# A nanobody against a bacterial F5/8 type C domain

A phenylalanine in a loop, flanked by isoleucines and acidic residues, marks this site on a bacterial F5/8 type C domain-containing protein. All structures and binding effects described here are computed, not measured.

Target: MKNQSDRNKLSTSVASALFMATAALFTACGGGGDDSTGGDSGSGEAAAGTSGGQMVLTTEIPPQKIEGTPKAIKVPVLEPAPQEAPKLAVADGTVLLSKGKPVTSSDDFPIIGEVDLITDGDKDAGEGYFVELMDGMQWVQIDLEASADVAAIWIWHFHSQARAYHDVVVQVSDDPEFAEGVTTLFNNDYDASSDFGKGDDKPYVETRFGKLIDAKGTKGRYVRLYSGGNTSNSANHYIEVEVYGKPSA

Starting nanobody: DVQLVESGGGLVHPGGSLRLSCAASGRTFSILGMGWFRQAPGKDREFVAAIRWEDDKTYYADSVQGRFTISRDNDKNSVYLQMNSLKPEDTAVYYCAAKVPLENWKPARGGNYWGRGTQVTVSS

Here is the predicted structure of the unmutated complex.
Amino acid sequence: MKNQSDRNKLSTSVASALFMATAALFTACGGGGDDSTGGDSGSGEAAAGTSGGQMVLTTEIPPQKIEGTPKAIKVPVLEPAPQEAPKLAVADGTVLLSKGKPVTSSDDFPIIGEVDLITDGDKDAGEGYFVELMDGMQWVQIDLEASADVAAIWIWHFHSQARAYHDVVVQVSDDPEFAEGVTTLFNNDYDASSDFGKGDDKPYVETRFGKLIDAKGTKGRYVRLYSGGNTSNSANHYIEVEVYGKPSA
Amino acid sequence: DVQLVESGGGLVHPGGSLRLSCAASGRTFSILGMGWFRQAPGKDREFVAAIRWEDDKTYYADSVQGRFTISRDNDKNSVYLQMNSLKPEDTAVYYCAAKVPLENWKPARGGNYWGRGTQVTVSS
Repeated sequence: MKNQSDRNKLSTSVASALFMATAALFTACGGGGDDSTGGDSGSGEAAAGTSGGQMVLTTEIPPQKIEGTPKAIKVPVLEPAPQEAPKLAVADGTVLLSKGKPVTSSDDFPIIGEVDLITDGDKDAGEGYFVELMDGMQWVQIDLEASADVAAIWIWHFHSQARAYHDVVVQVSDDPEFAEGVTTLFNNDYDASSDFGKGDDKPYVETRFGKLIDAKGTKGRYVRLYSGGNTSNSANHYIEVEVYGKPSA
Repeated sequence: DVQLVESGGGLVHPGGSLRLSCAASGRTFSILGMGWFRQAPGKDREFVAAIRWEDDKTYYADSVQGRFTISRDNDKNSVYLQMNSLKPEDTAVYYCAAKVPLENWKPARGGNYWGRGTQVTVSS
């Protein structure tokens, strides 16, 4: 188990790391040892309450960082750039499931970063906070360690320079091989250039607001995300992926 | 601490060849692999090639596959990039990178160390 508490965070936006230090962790049922330092996971946790109603999902939105000269993105059917953080209503009791969870990938040896950055809770967009995967179609896979009712998936690719990622496909399954029981939640392959066939979703510009996908309570243990390069180069990047939901009964 | 020193850059004609070297020093026993990146003016830094220490598995960007070969010196913590059939679009500063495990208080962000780069220019 790697200890990341004091590496590199000193060289970048320490404020991002600090949002995890709140004592939001929590008193629920209090069980012994539930110093569940839930404060660490407070970011993105729904408002306190188990009333059975709904709440609007919120998370810390990273500060804007722009590197280099912005360039126009020319992709057919591009989604309008967001003016504010996305909003989604989810069931009360929805929590962040993905922090600290294991990640695997089609790229077995990324030189820049590592896949564990995807679930480490740090959304800083600076160097050392993202993983770069090889060219072409690549995937990452988050193991939630138990089946869950997945309410939402919130994605931050690299967004310090203007770009849109190609062939973004997001799937959920209880099968770690993604051979059976696969639900596709998002597919923006608008021209059927990927192996997943044409999707109905639109390409989108990467921003500090991330891309929030309604997962509609889909059951699964594993979340797999694909992309096939971007408008600036053929590589694939992730800063953070947050998966929200409730453990399944 | 790991320090990386690149050498071998220079000016060549299209179709020519160059061989880049990167020597690692310091706490090199922890290196998991090494590789090369490049950055042309006005463009993003991009991956070129890498070699994994464990089994010498090699990795290449599509744009250089078949033209570039990465290798390592078995007796030293050095890697080499043989660049053949060079094209004007290969013109860039080439950076060496080393991947090491992360540690509780280690300085490498994301587990990487970087060299200062060496210029490669391909032109008539």

Numbering runs sequentially along each chain, without an antibody scheme. Every swap is in the binder, and each variant is compared with the parent sequence, the best design so far.

## CDR3 and the target's central loop

The first variant changes glycine 33 to valine and lysine 99 to phenylalanine. Gly33 grazes target Phe109, while Lys99 packs against it and hydrogen-bonds to the backbone of target Pro110 and Gly113. The variant ranks far lower and has no reliable pose. Phenylalanine cannot donate those bonds, and valine may crowd the loop.

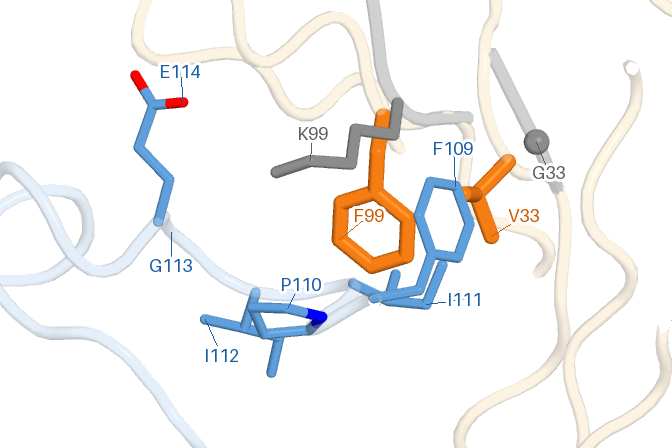
Lysine 99 to phenylalanine and glycine 33 to valine near target Phe109 to Glu114, with old side chains gray, new ones orange and target residues blue. Only one of the repeated predictions is pictured each time, with dashes for its possible hydrogen bonds; some don't hold up in repeat predictions, and the text doesn't count them.

Next come leucine 102 to lysine and glycine 111 to leucine. Leu102 rests on target Glu114; Gly111 has no steady partner. This variant is expected to be a stronger binder and becomes the parent sequence. Lys102 forms a salt bridge with target Asp116, Leu111 skims target Glu127 and Gly128, and the shifted pose brings binder Trp105 onto target Gly113 and Glu114. Positive charge probably suits this acidic patch.

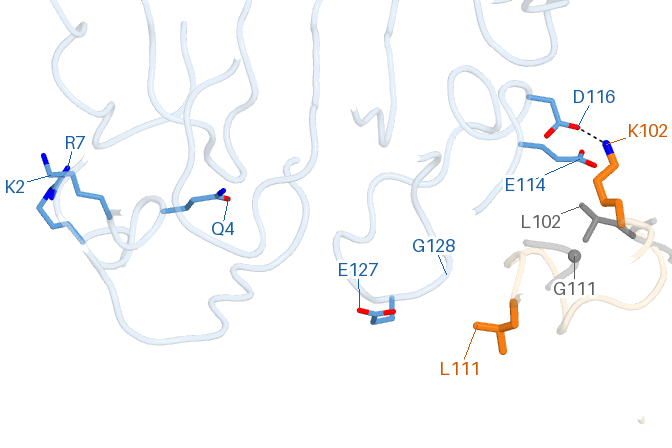
Leucine 102 to lysine and glycine 111 to leucine, with target Glu114, Asp116, Glu127 and Gly128.

Tryptophan 53 to phenylalanine and alanine 108 to proline, both at positions without steady contacts, accompany leucine 111 to glycine, which undoes the lightly touching leucine. The combination is predicted to be helpful and is carried forward. The pose moves and Pro108 brushes target Tyr129, too little to explain the gain. Proline may stiffen CDR3.

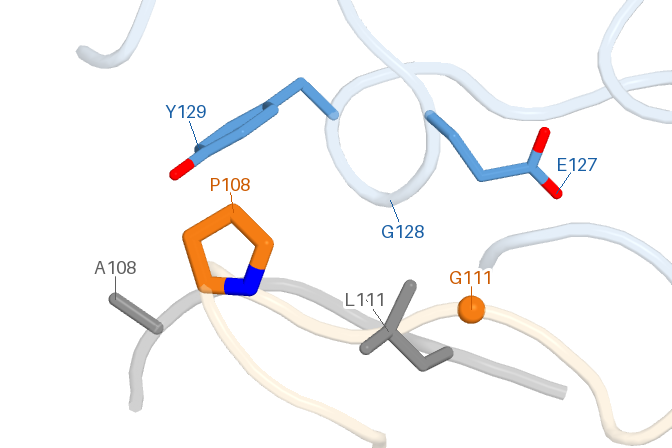
Leucine 111 to glycine and alanine 108 to proline beside target Glu127, Gly128 and Tyr129.

## CDR2, CDR3 and the target's hydrophobic patch

One variant combines isoleucine 51 to glycine, tyrosine 59 to proline and asparagine 112 to glutamine. Ile51 grazes target Phe109; Tyr59 hydrogen-bonds to target Asp108 and packs on Phe109 and Met134; Asn112 lies against target Ile111 and Ile112, bonding to the former's backbone. It is predicted to bind far more weakly. Gly51 has no steady contact, Pro59 keeps only Met134, and Gln112 only Ile112. Binder Lys57 also loses its salt bridge to Asp108, suggesting a disturbed CDR2.

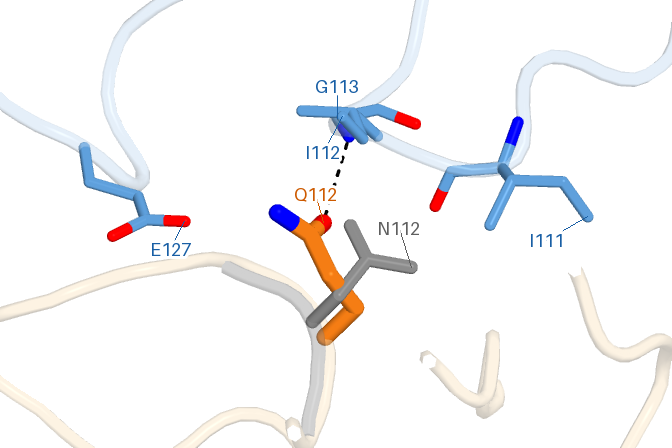
Asparagine 112 to glutamine near target Ile111, Ile112, Gly113 and Glu127.

Asparagine 112 to glutamine recurs with tyrosine 59 to arginine and arginine 52 to phenylalanine. Arg52 pairs with target Asp108 and leans on Phe109. These swaps are predicted to destabilize the complex greatly. Phe52 retains the packing, Gln112 keeps its backbone bond, and Arg59 reaches target Asp107 and the Phe109 backbone. Neither 52 nor 59 now holds Asp108, a likely cost.

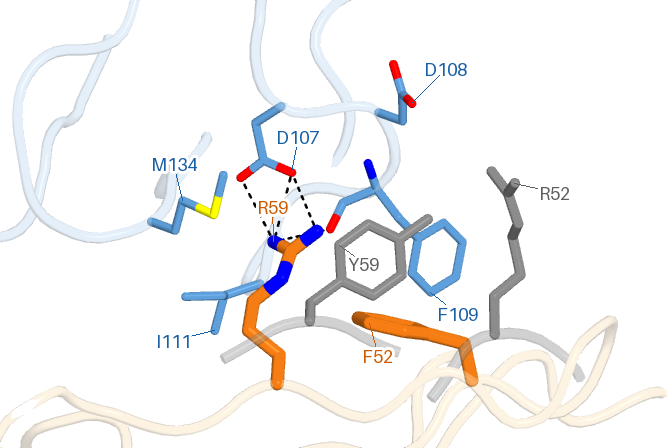
Tyrosine 59 to arginine and arginine 52 to phenylalanine around target Asp107, Asp108, Phe109 and Met134.

Lysine 99 to tyrosine is paired with tryptophan 105 to valine. Besides its backbone bonds, Lys99 here contacts target Phe109, Ile111 and Glu114; Trp105 covers target Gly113, Glu114 and Leu117. The variant ranks far lower, with no dependable pose. Losing either the amine or the broad ring could be responsible.

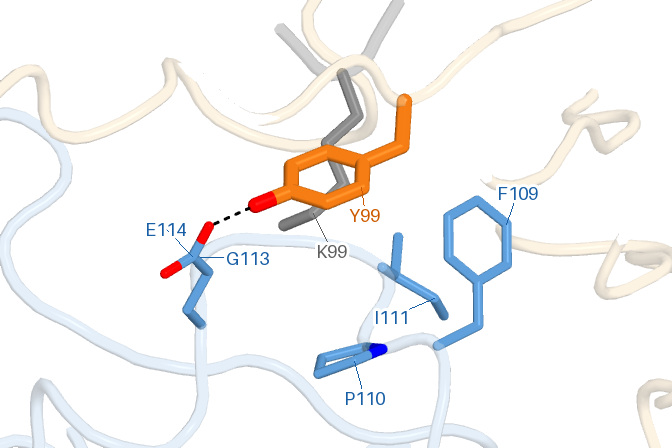
Lysine 99 to tyrosine beside target Phe109, Pro110, Ile111, Gly113 and Glu114.

Proline 108 to glycine and asparagine 112 to leucine replace the residues at target Tyr129 and the isoleucine pair, respectively. A much weaker binder is expected. Gly108 skims target Glu127 and Gly128, while Leu112 loses the backbone bond and hardly reaches the isoleucines. Hydrophobicity alone seems insufficient at 112, and glycine may loosen the loop.

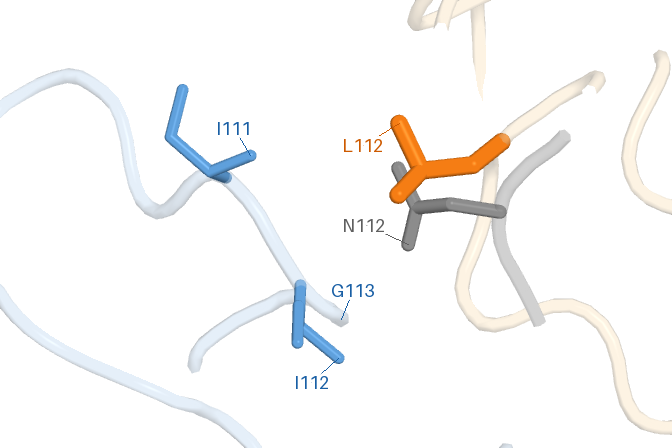
Asparagine 112 to leucine near target Ile111, Ile112 and Gly113.

Leucine 32 to arginine, tyrosine 59 to asparagine and glycine 110 to alanine follow. Leu32 and Tyr59 both pack on target Phe109, and Gly110 grazes target Gly128. The set is predicted to be harmful. Arg32 still meets Phe109 and Ala110 has no steady partner. Asn59 keeps only target Met134, probably being too short to span the tyrosine's partners.

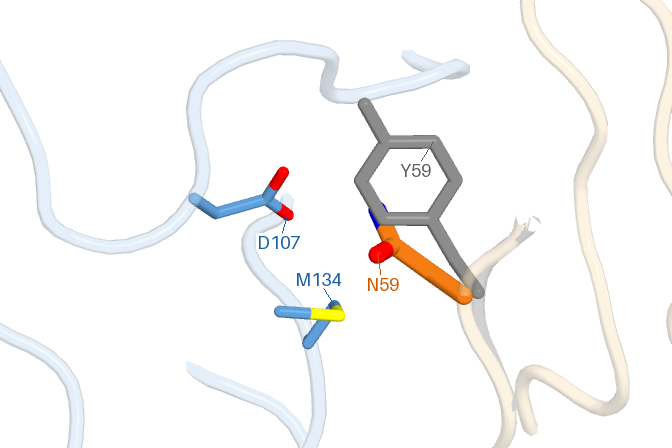
Tyrosine 59 to asparagine, with target Asp107 and Met134.

## CDR3 along the acidic rim

Isoleucine 51 to phenylalanine and glycine 111 to leucine alter positions with little or no target contact. The variant ranks about level, so the parent sequence stays. Phe51 still just brushes target Phe109, and Leu111 packs on target Glu127, apparently to little net benefit.

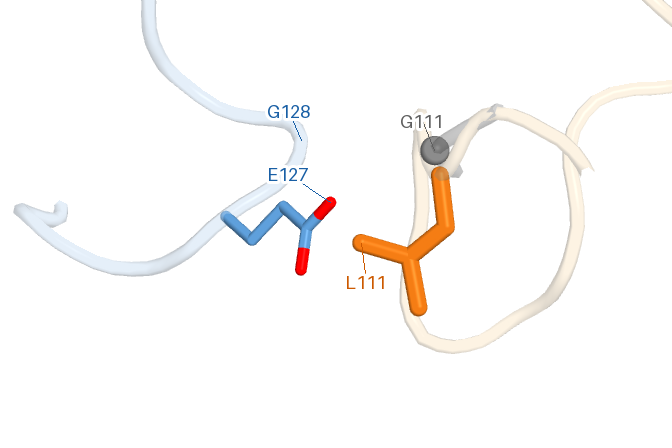
Glycine 111 to leucine beside target Glu127 and Gly128.

Proline 108 to phenylalanine comes with arginine 109 to methionine. Both old residues touch target Tyr129, and Arg109 forms salt bridges with target Asp120 and Asp122. The pair is predicted to be harmless but is not kept. Both replacements merely graze target Glu127, while binder Asp44 gains a hydrogen bond to target Asn233. The lost bridges may be dispensable, or offset by the shifted pose.

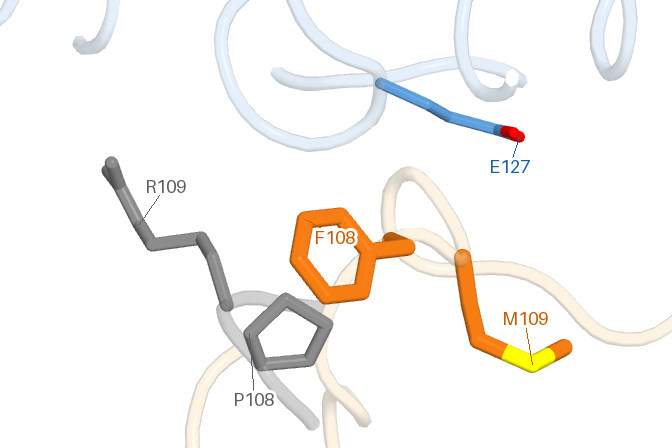
Arginine 109 to methionine and proline 108 to phenylalanine near target Glu127.

Lysine 102 to arginine and asparagine 112 to proline replace the partners of target Asp116 and the isoleucine pair. Predicted to bind more tightly, this variant becomes the parent sequence. Arg102 bridges target Asp116 and Asp120, packs on Leu117 and makes a backbone hydrogen bond with Glu114. Pro112 gives up its hydrogen bond but still packs on both isoleucines. Arginine's broad charged group and proline's compact ring may both contribute.

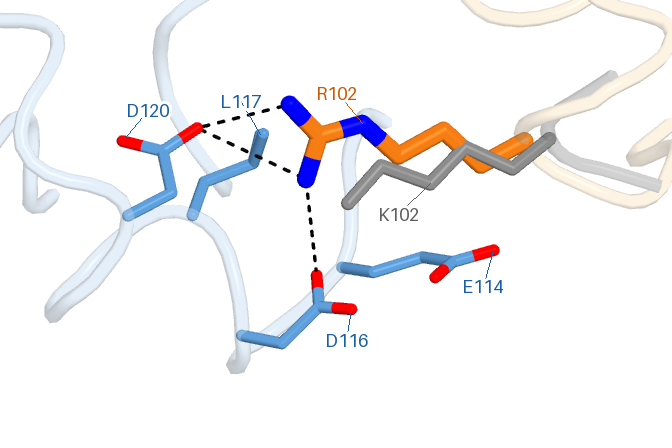
Lysine 102 to arginine among target Glu114, Asp116, Leu117 and Asp120.

Glycine 110 to proline, glycine 111 to glutamate and proline 112 to arginine remodel a stretch whose main contact is Pro112 on the target isoleucines. The result ranks far lower. Arg112 pairs with target Glu127 but leaves Ile111, and the other replacements contact little. Removing both glycines may also strain CDR3.

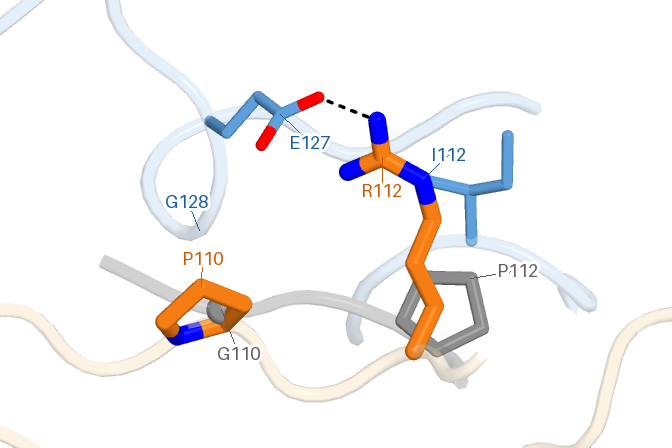
Proline 112 to arginine and glycine 110 to proline near target Ile112, Glu127 and Gly128.

## Around target Phe109 and Ile111

Glycine 33 to methionine and tyrosine 59 to aspartate both change neighbors of target Phe109. They are predicted to be very harmful. Met33 packs on target Phe109 and Ile111, but Asp59 loses Asp108 and Phe109 and sits near target Asp107, which probably repels it.

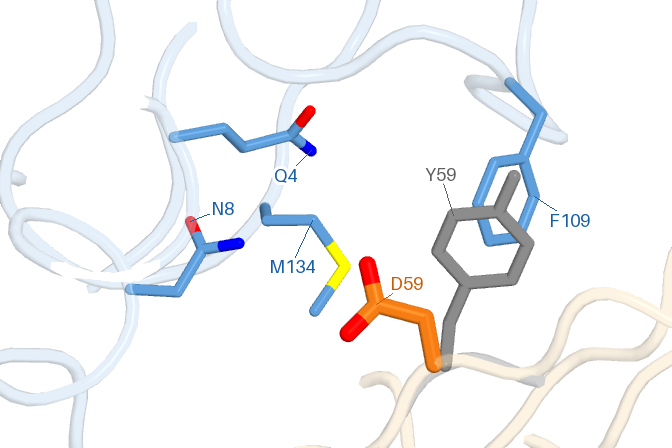
Tyrosine 59 to aspartate, with target Phe109 and Met134.

Tyrosine 59 to arginine returns with glycine 111 to alanine and proline 112 to glutamate. Tyr59 holds target Asp108, Phe109 and Met134, Gly111 is free, and Pro112 covers the isoleucines. This variant is expected to be a far weaker binder. Arg59 pairs with target Asp107, and Ala111 and Glu112 reach target Gly113. Lost packing on target Phe109 and Ile111, plus Glu112's approach to target Glu127, likely outweighs these gains.

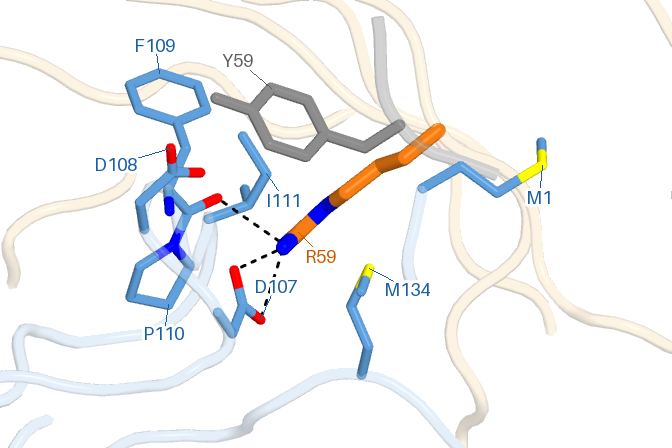
Tyrosine 59 to arginine near target Asp107, Asp108, Phe109 and Met134.

Alanine 50 to histidine is tried with arginine 102 to tyrosine. Ala50 sits against target Ile111, and Arg102 bridges target Asp116 and Asp120. The swaps are predicted to destabilize the complex severely. His50 adds a bond to the target Phe109 backbone, but Tyr102 only skims target Glu114. The lost salt bridges are a plausible cause, though histidine may also crowd the interface.

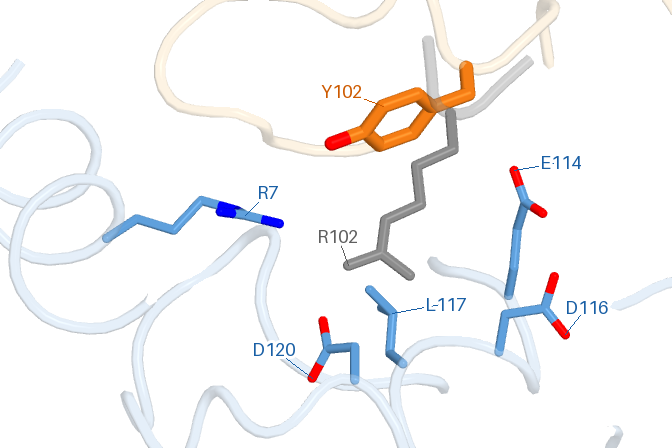
Arginine 102 to tyrosine beside target Glu114, Asp116, Leu117 and Asp120.

## What the site favors

The best design carries Phe53, Arg102, Pro108 and Pro112. It ranks far above the start, with a confidently predicted interface.

Final nanobody: DVQLVESGGGLVHPGGSLRLSCAASGRTFSILGMGWFRQAPGKDREFVAAIRFEDDKTYYADSVQGRFTISRDNDKNSVYLQMNSLKPEDTAVYYCAAKVPRENWKPPRGGPYWGRGTQVTVSS

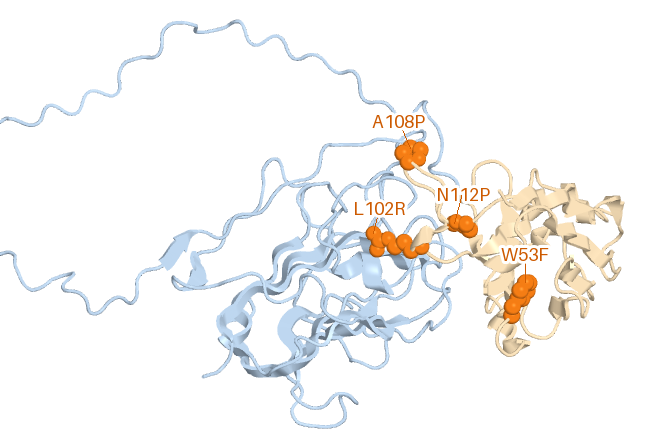
The final complex, with the target pale blue, the binder pale orange and side chains that differ from the start as orange spheres.

Because swaps come in groups, individual preferences are inferences. The predictions favor binder Tyr59 and Arg52 against target Asp108 and Phe109, Lys99 donating hydrogen bonds to the loop backbone, and Trp105 covering target Gly113 to Leu117. Binder position 102 suits a positive side chain, especially arginine, facing target Asp116 and Asp120. Position 112 suits a compact residue such as proline, packing on both target isoleucines alongside framework Phe37.

The predictions disfavor aromatics at binder positions 99 and 102, acids at 59 and 112, and possibly bulk at 33 and 50. Above all, they argue against trading the packing on target Phe109 and Ile111 for a nearby salt bridge.